Q: How does a binder grip a site that mixes exposed loop backbone, charged side chains and nonpolar patches, when every polar group it buries must give up water? The target is mitomycin resistance protein and the binder is a nanobody, each numbered sequentially along the chain shown.

Target: MSSPDRRDDTTGQTDLLELANVGPAVARHLARVGITRTGQLAGLDPVELYDRLCALDGRRYDPCLLDTFMSAVEQADGGPARPWWDYTAGRKRLLSERVR

Starting nanobody: QVQLVESGGGLVQAGGSLRLSCAASGFTVSTTNAHWYRQAPGKEREWVAAITAKGGKIHYADSVKGRFTISRDNAKNTVYLQMNSLKPEDTAVYYCNVRIRRGKFYATDYWGQGTQVTVSA

A: It has to fit the surface and offer those groups new partners. Every structure and binding outcome here comes from prediction, and none from measurement. Each mutant is compared with the template, the best design so far.

Q: What happens with A50I and H59V in the binder's CDR2?

A: A50 grazes target G39, and H59 rests against it. The mutant is a far poorer predicted binder, with no reliable placement on the target. Branched side chains may fit badly here, but their effects can't be separated.

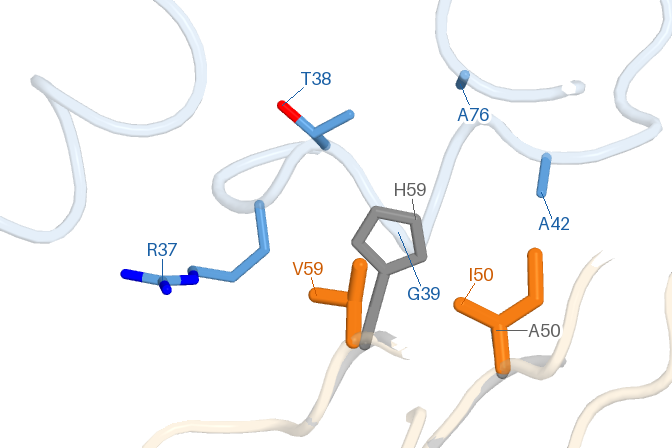
A50I and H59V overlaid on the template's pose near target G39 and A42, with old side chains gray, new ones orange and target residues blue. In every panel, a dashed line is a polar contact in that particular model; some don't hold up in repeat predictions, and the text doesn't count them.

Q: And Y106H with A107V, in CDR3?

A: Both original residues brush target D45, and A107 also brushes G43. This pair makes a poorer predicted binder. No dependable pose emerges, so contacts can't explain the loss.

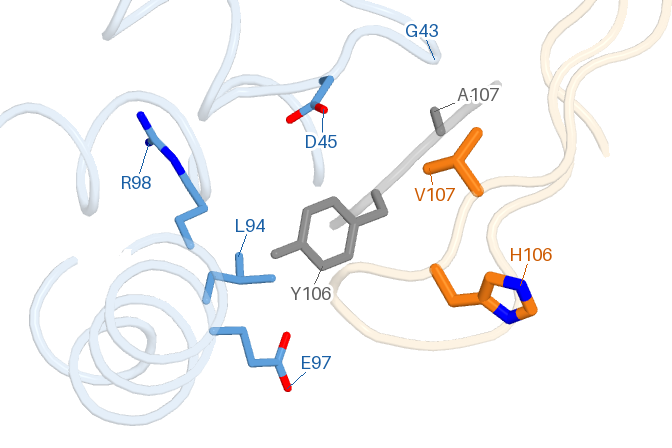
Y106H and A107V near target G43, D45 and L94.

Q: What about N33D with G103S?

A: N33 in CDR1 lies against target A42 and G43, while G103 in CDR3 has no lasting contact. The result is a much poorer predicted binder with no settled pose. A new carboxylate might be repelled by nearby target D77.

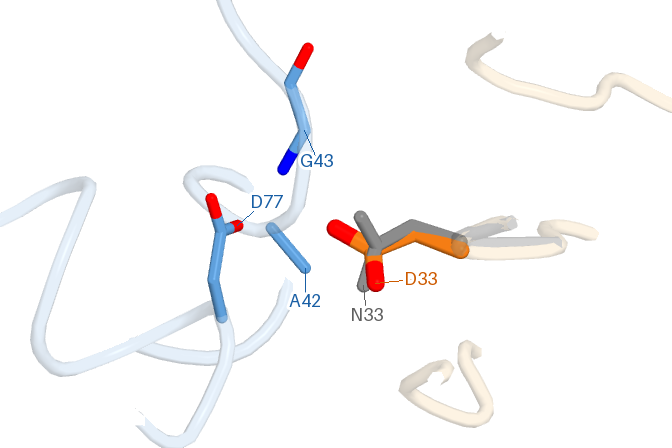
N33D overlaid on the template's pose beside target A42, G43 and D77.

Q: Suppose N33D comes with F105Y?

A: N33 meets target A42 and G43, and F105 in CDR3 sits on target P46, M70 and L94. Again the mutant is a far poorer predicted binder, and its placement is uncertain. The shared aspartate is a suspect, though a hydroxyl may also be costly on that nonpolar patch.

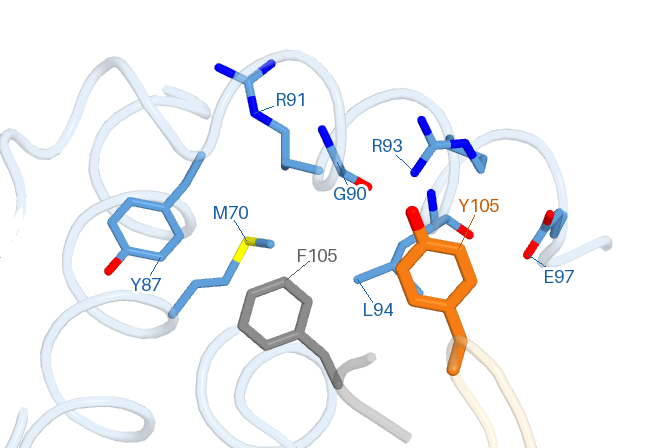
F105Y overlaid on the template's pose near target M70, Y87 and L94.

Q: How about N33F with K104R?

A: N33 touches target A42 and G43, whereas K104 in CDR3 has no regular partner. This is a better predicted binder and becomes the template. F33 keeps those contacts and reaches target D77. R104 forms a salt bridge with target E74, despite lying near the positive R82. Either broader packing or the charge pair could account for the gain.

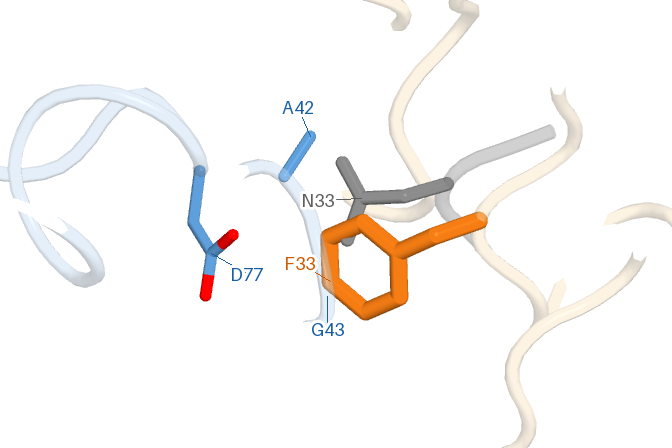
N33F beside target A42, G43 and D77.

Q: What do R99L and R101E do in CDR3?

A: R99 hydrogen-bonds to the backbone of target Q40 and A42. R101 bonds to the backbone of target L44 and forms a salt bridge with D77. Replacing both gives a much poorer predicted binder without a credible pose. Leucine's side chain cannot donate hydrogen bonds, and glutamate probably repels D77.

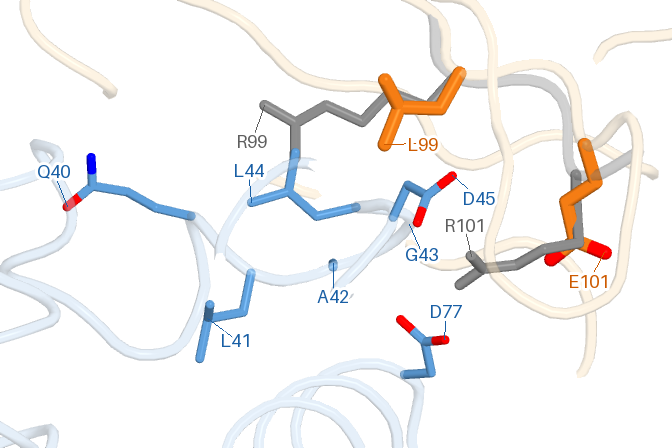
R99L and R101E overlaid on the template's pose near target Q40, A42, L44 and D77.

Q: And A50L with R101K?

A: A50 skims target G39 and A42, while R101 engages G43, L44 and D77. The mutant is a far poorer predicted binder and cannot be placed confidently. Lysine keeps the charge but may miss arginine's hydrogen-bond geometry, or leucine may crowd the interface.

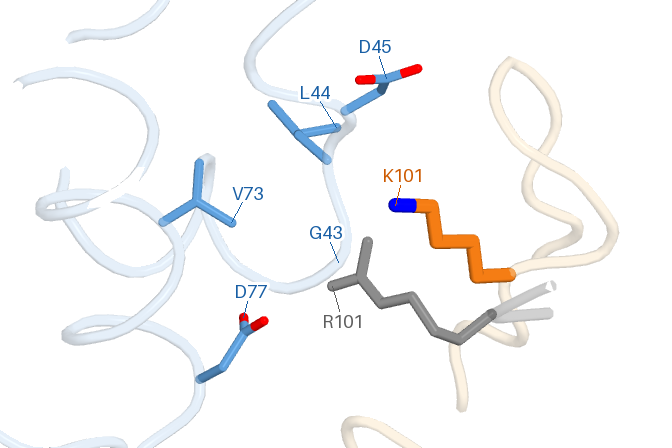
R101K near target G43, L44 and D77.

Q: What if A50L accompanies R99K?

A: A50 is close to target G39 and A42, and R99 holds the backbone of Q40 and A42. This too is a far poorer predicted binder with no trustworthy pose. Lysine may be unable to span those backbone groups, although the shared leucine could explain both mutants.

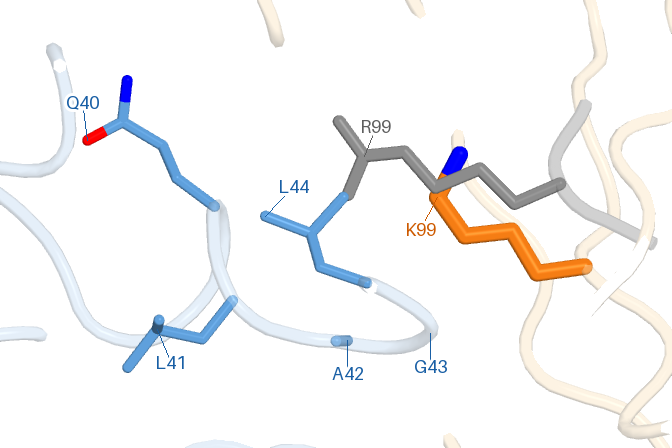
R99K beside target Q40, A42 and G43.

Q: How do F33D and T52I fare?

A: F33 covers target A42, G43 and D77, and T52 in CDR2 also leans on D77. A much poorer predicted binder results, its pose unresolved. Every mutant with D33 so far fits repulsion from D77, but none isolates it.

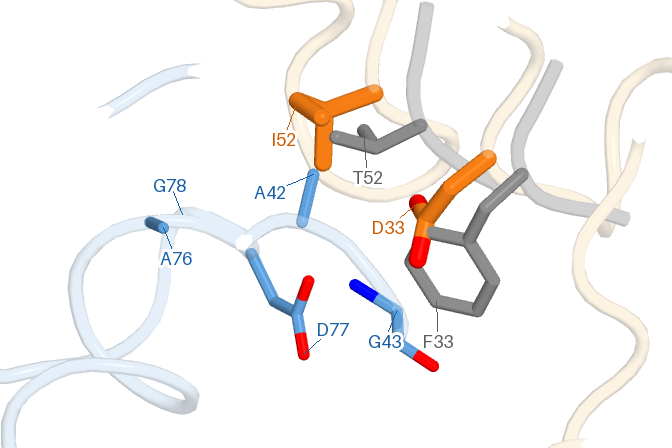
F33D and T52I near target A42, G43 and D77.

Q: What about A107S alone?

A: A107 lightly touches target G43, L44, D45 and E48. With serine, the nanobody is a better predicted binder, so the replacement joins the template. S107 hydrogen-bonds to the backbone of target G43 and D45. Its hydroxyl seems to satisfy the loop while adding little bulk.

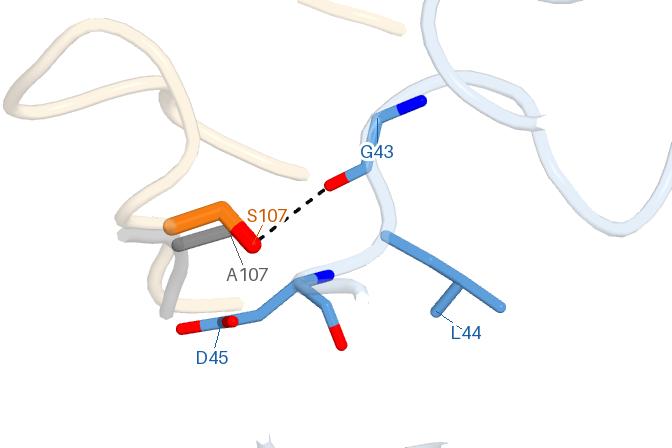
A107S beside target G43, L44 and D45.

Q: And F33N, restoring the starting residue?

A: F33 rests on target A42, G43 and D77. The reversion is a poorer predicted binder. N33 keeps A42 and G43 but misses D77, and binder H59 loses a hydrogen bond to the backbone of target A76. Phenylalanine therefore contributes in its own right, probably through its larger surface.

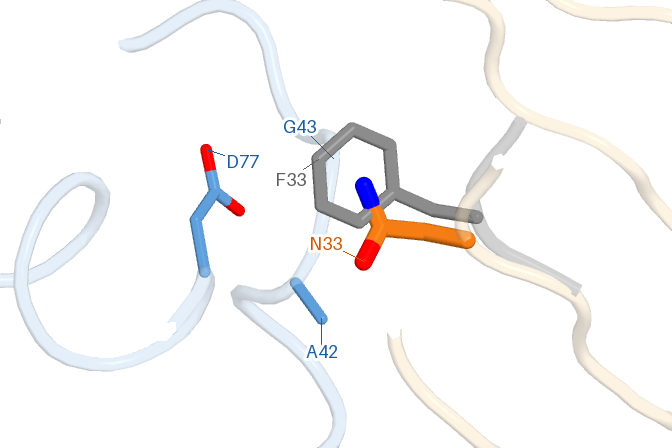
F33N beside target A42, G43 and D77.

Q: What comes of K57S with F105Y?

A: K57 in CDR2 bonds to the backbone of target Q75, and F105 now nestles among P46, M70, Y87 and L94. Together the replacements give a far poorer predicted binder. S57 has no persistent contact, and Y105 loses Y87 while keeping the rest. The missing bond, a poorly accommodated hydroxyl or both may be responsible.

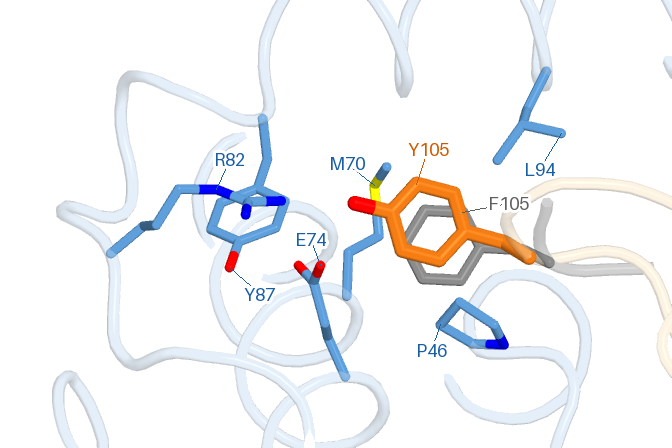
F105Y among target P46, M70, Y87 and L94.

Q: How does F33L compare?

A: The ring of F33 spans target A42, G43 and D77. Leucine makes a poorer predicted binder. It touches the same residues, though binder H35 no longer meets target Q40. The contacts explain little, but a flat ring may fit better than a branched chain.

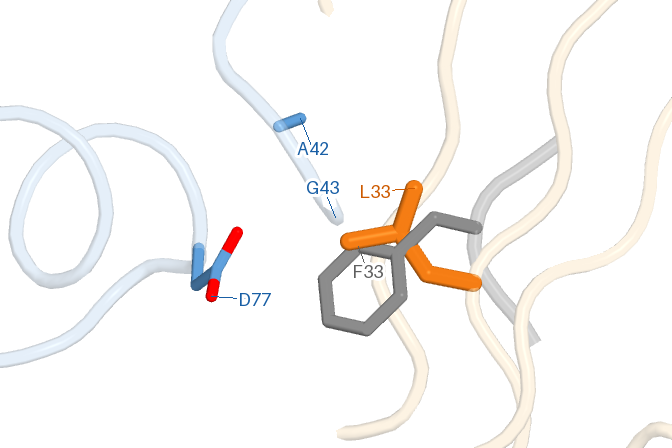
F33L beside target A42, G43 and D77.

Q: And R99V by itself?

A: R99 bonds to the backbone of target Q40 and A42 and lies along G43 and L44. The mutant is a poorer predicted binder. V99 retains only G43, so the lost hydrogen bonds are a likely cause. Binder R101 gains a bond to the backbone of G43, perhaps compensating in part.

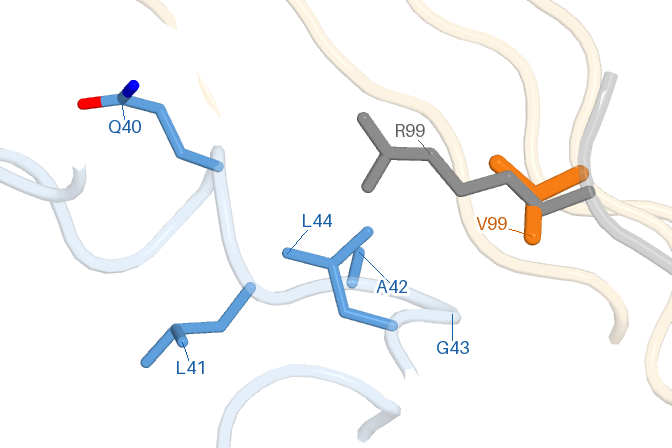
R99V near target Q40, A42, G43 and L44.

Q: What about K57N with Y106W?

A: K57 holds the backbone of target Q75. In this template, Y106 lies against target L94 and R98 and hydrogen-bonds to the latter. The pair yields a poorer predicted binder. N57 only grazes target G78, and W106 only brushes D45 and R98. Binder T52 also loses its packing against target D77, and H59 its bond to target A76. Either replacement might have loosened the fit.

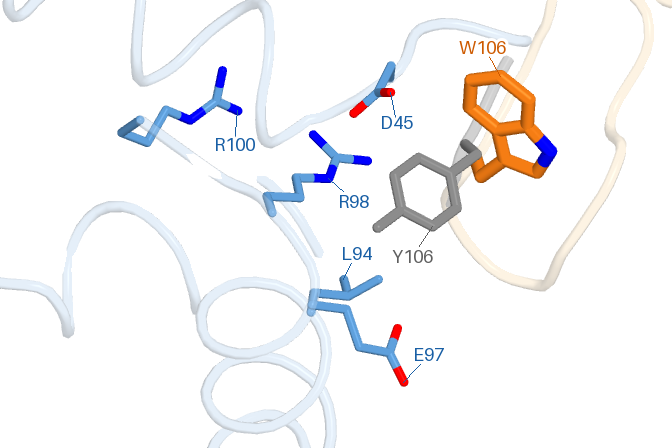
Y106W near target D45, L94 and R98.

Q: And T52I with Y106R?

A: T52 leans on target D77, and Y106 on L94 and R98. This mutant is a better predicted binder, and both replacements enter the template. R106 lies against target D45, V47 and L94 and forms salt bridges with D45 and E48. I52 makes only glancing contacts, and binder H59 loses its bond to target A76. The salt bridges are a plausible explanation, though neither replacement is tested alone.

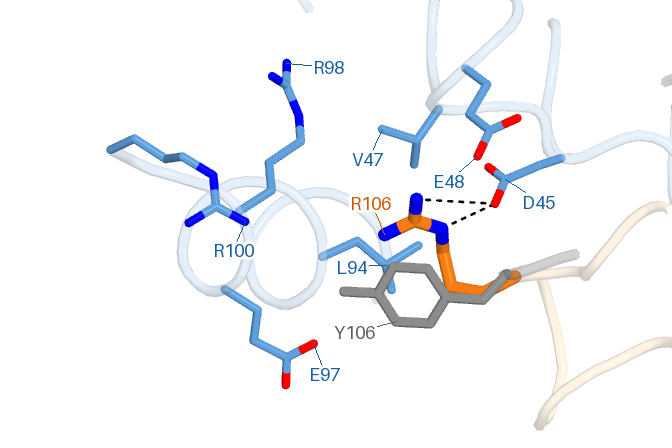
Y106R near target D45, V47, E48 and L94.

Q: What does S107Y do?

A: S107 hydrogen-bonds to the backbone of target G43 and D45, and its own backbone also bonds to D45. Tyrosine gives a much poorer predicted binder. It reaches target G43, L44 and D77 and bonds to D77, but serine's bonds disappear. Binder H59 gains target T38, while H35 loses packing against target Q40 and A42, and R101 against G43. The large ring probably pushes its neighbors off the loop.

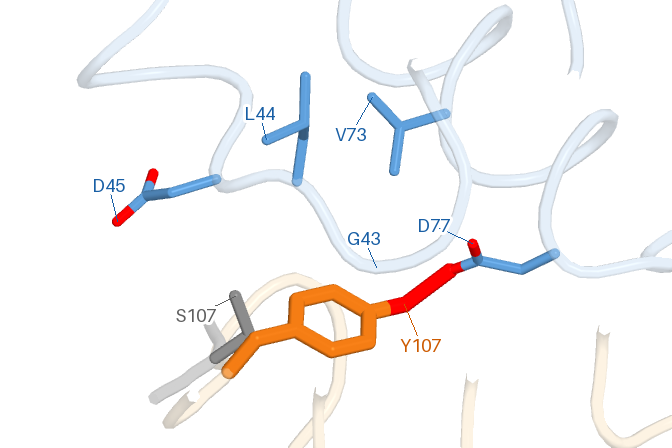
S107Y near target G43, L44, D45 and D77.

Q: And R101T?

A: R101 lies on target G43, bonds to the backbone of L44 and pairs with D77. This replacement alone makes a far poorer predicted binder. T101 has no stable contact, and binder R106 loses target D45 and V47 while approaching the positive target R98. Binder I52 gains packing against D77, but that does not offset the loss. R101 appears to position CDR3 as well as making its own bonds.

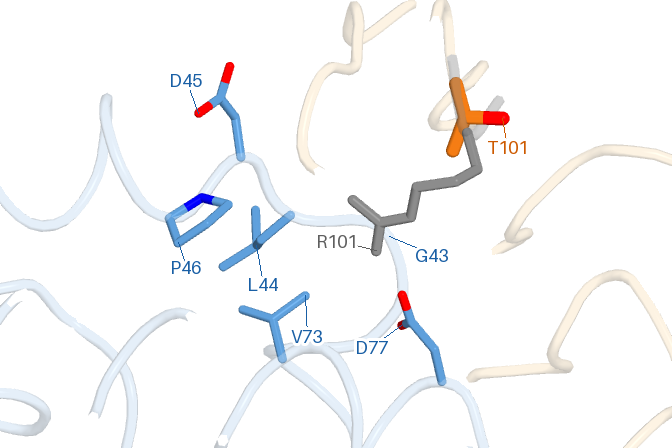
R101T near target G43, L44 and D77.

Q: Which design is best overall?

A: The template carrying N33F, T52I, K104R, Y106R and A107S. It is a far better predicted binder than the start, with a confidently modelled interface.

Final nanobody: QVQLVESGGGLVQAGGSLRLSCAASGFTVSTTFAHWYRQAPGKEREWVAAIIAKGGKIHYADSVKGRFTISRDNAKNTVYLQMNSLKPEDTAVYYCNVRIRRGRFRSTDYWGQGTQVTVSA

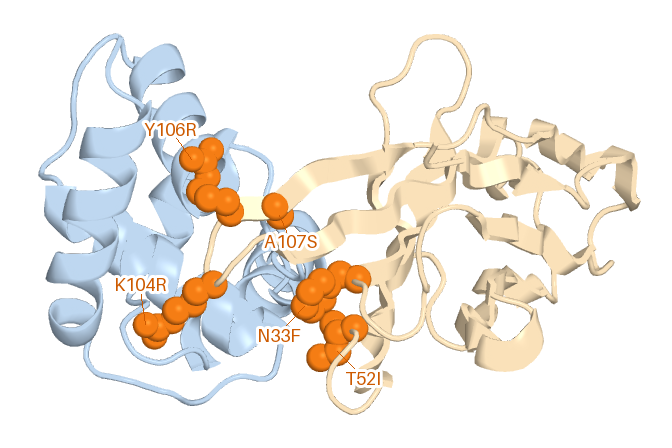
The whole final complex, with the target pale blue, the binder pale orange and side chains that differ from the start as orange spheres.

Q: So what does this target want from a binder?

A: The predictions favor hydrogen-bond partners for the target backbone from Q40 to D45, supplied by binder H35, R99, R101 and a small S107. They also favor arginines facing the acids: binder R101 at target D77, R104 at E74, and R106 at D45 and E48. The evidence is firmest for R101, since the other two arrive in paired replacements.

Binder F33 outperforms both leucine and asparagine, and F105 covers the nonpolar patch of target P46, M70, Y87 and L94. In the binder's framework, W47 rests on target R37, G39 and Q40, and D62 pairs with R37, though neither is varied.

The predictions disfavor removing the arginine at binder position 99 or especially 101, and putting a bulky ring at 107. Aspartate at 33, larger side chains at 50 and tyrosine at 105 also look worth avoiding, with less certainty, because each appears only alongside another replacement.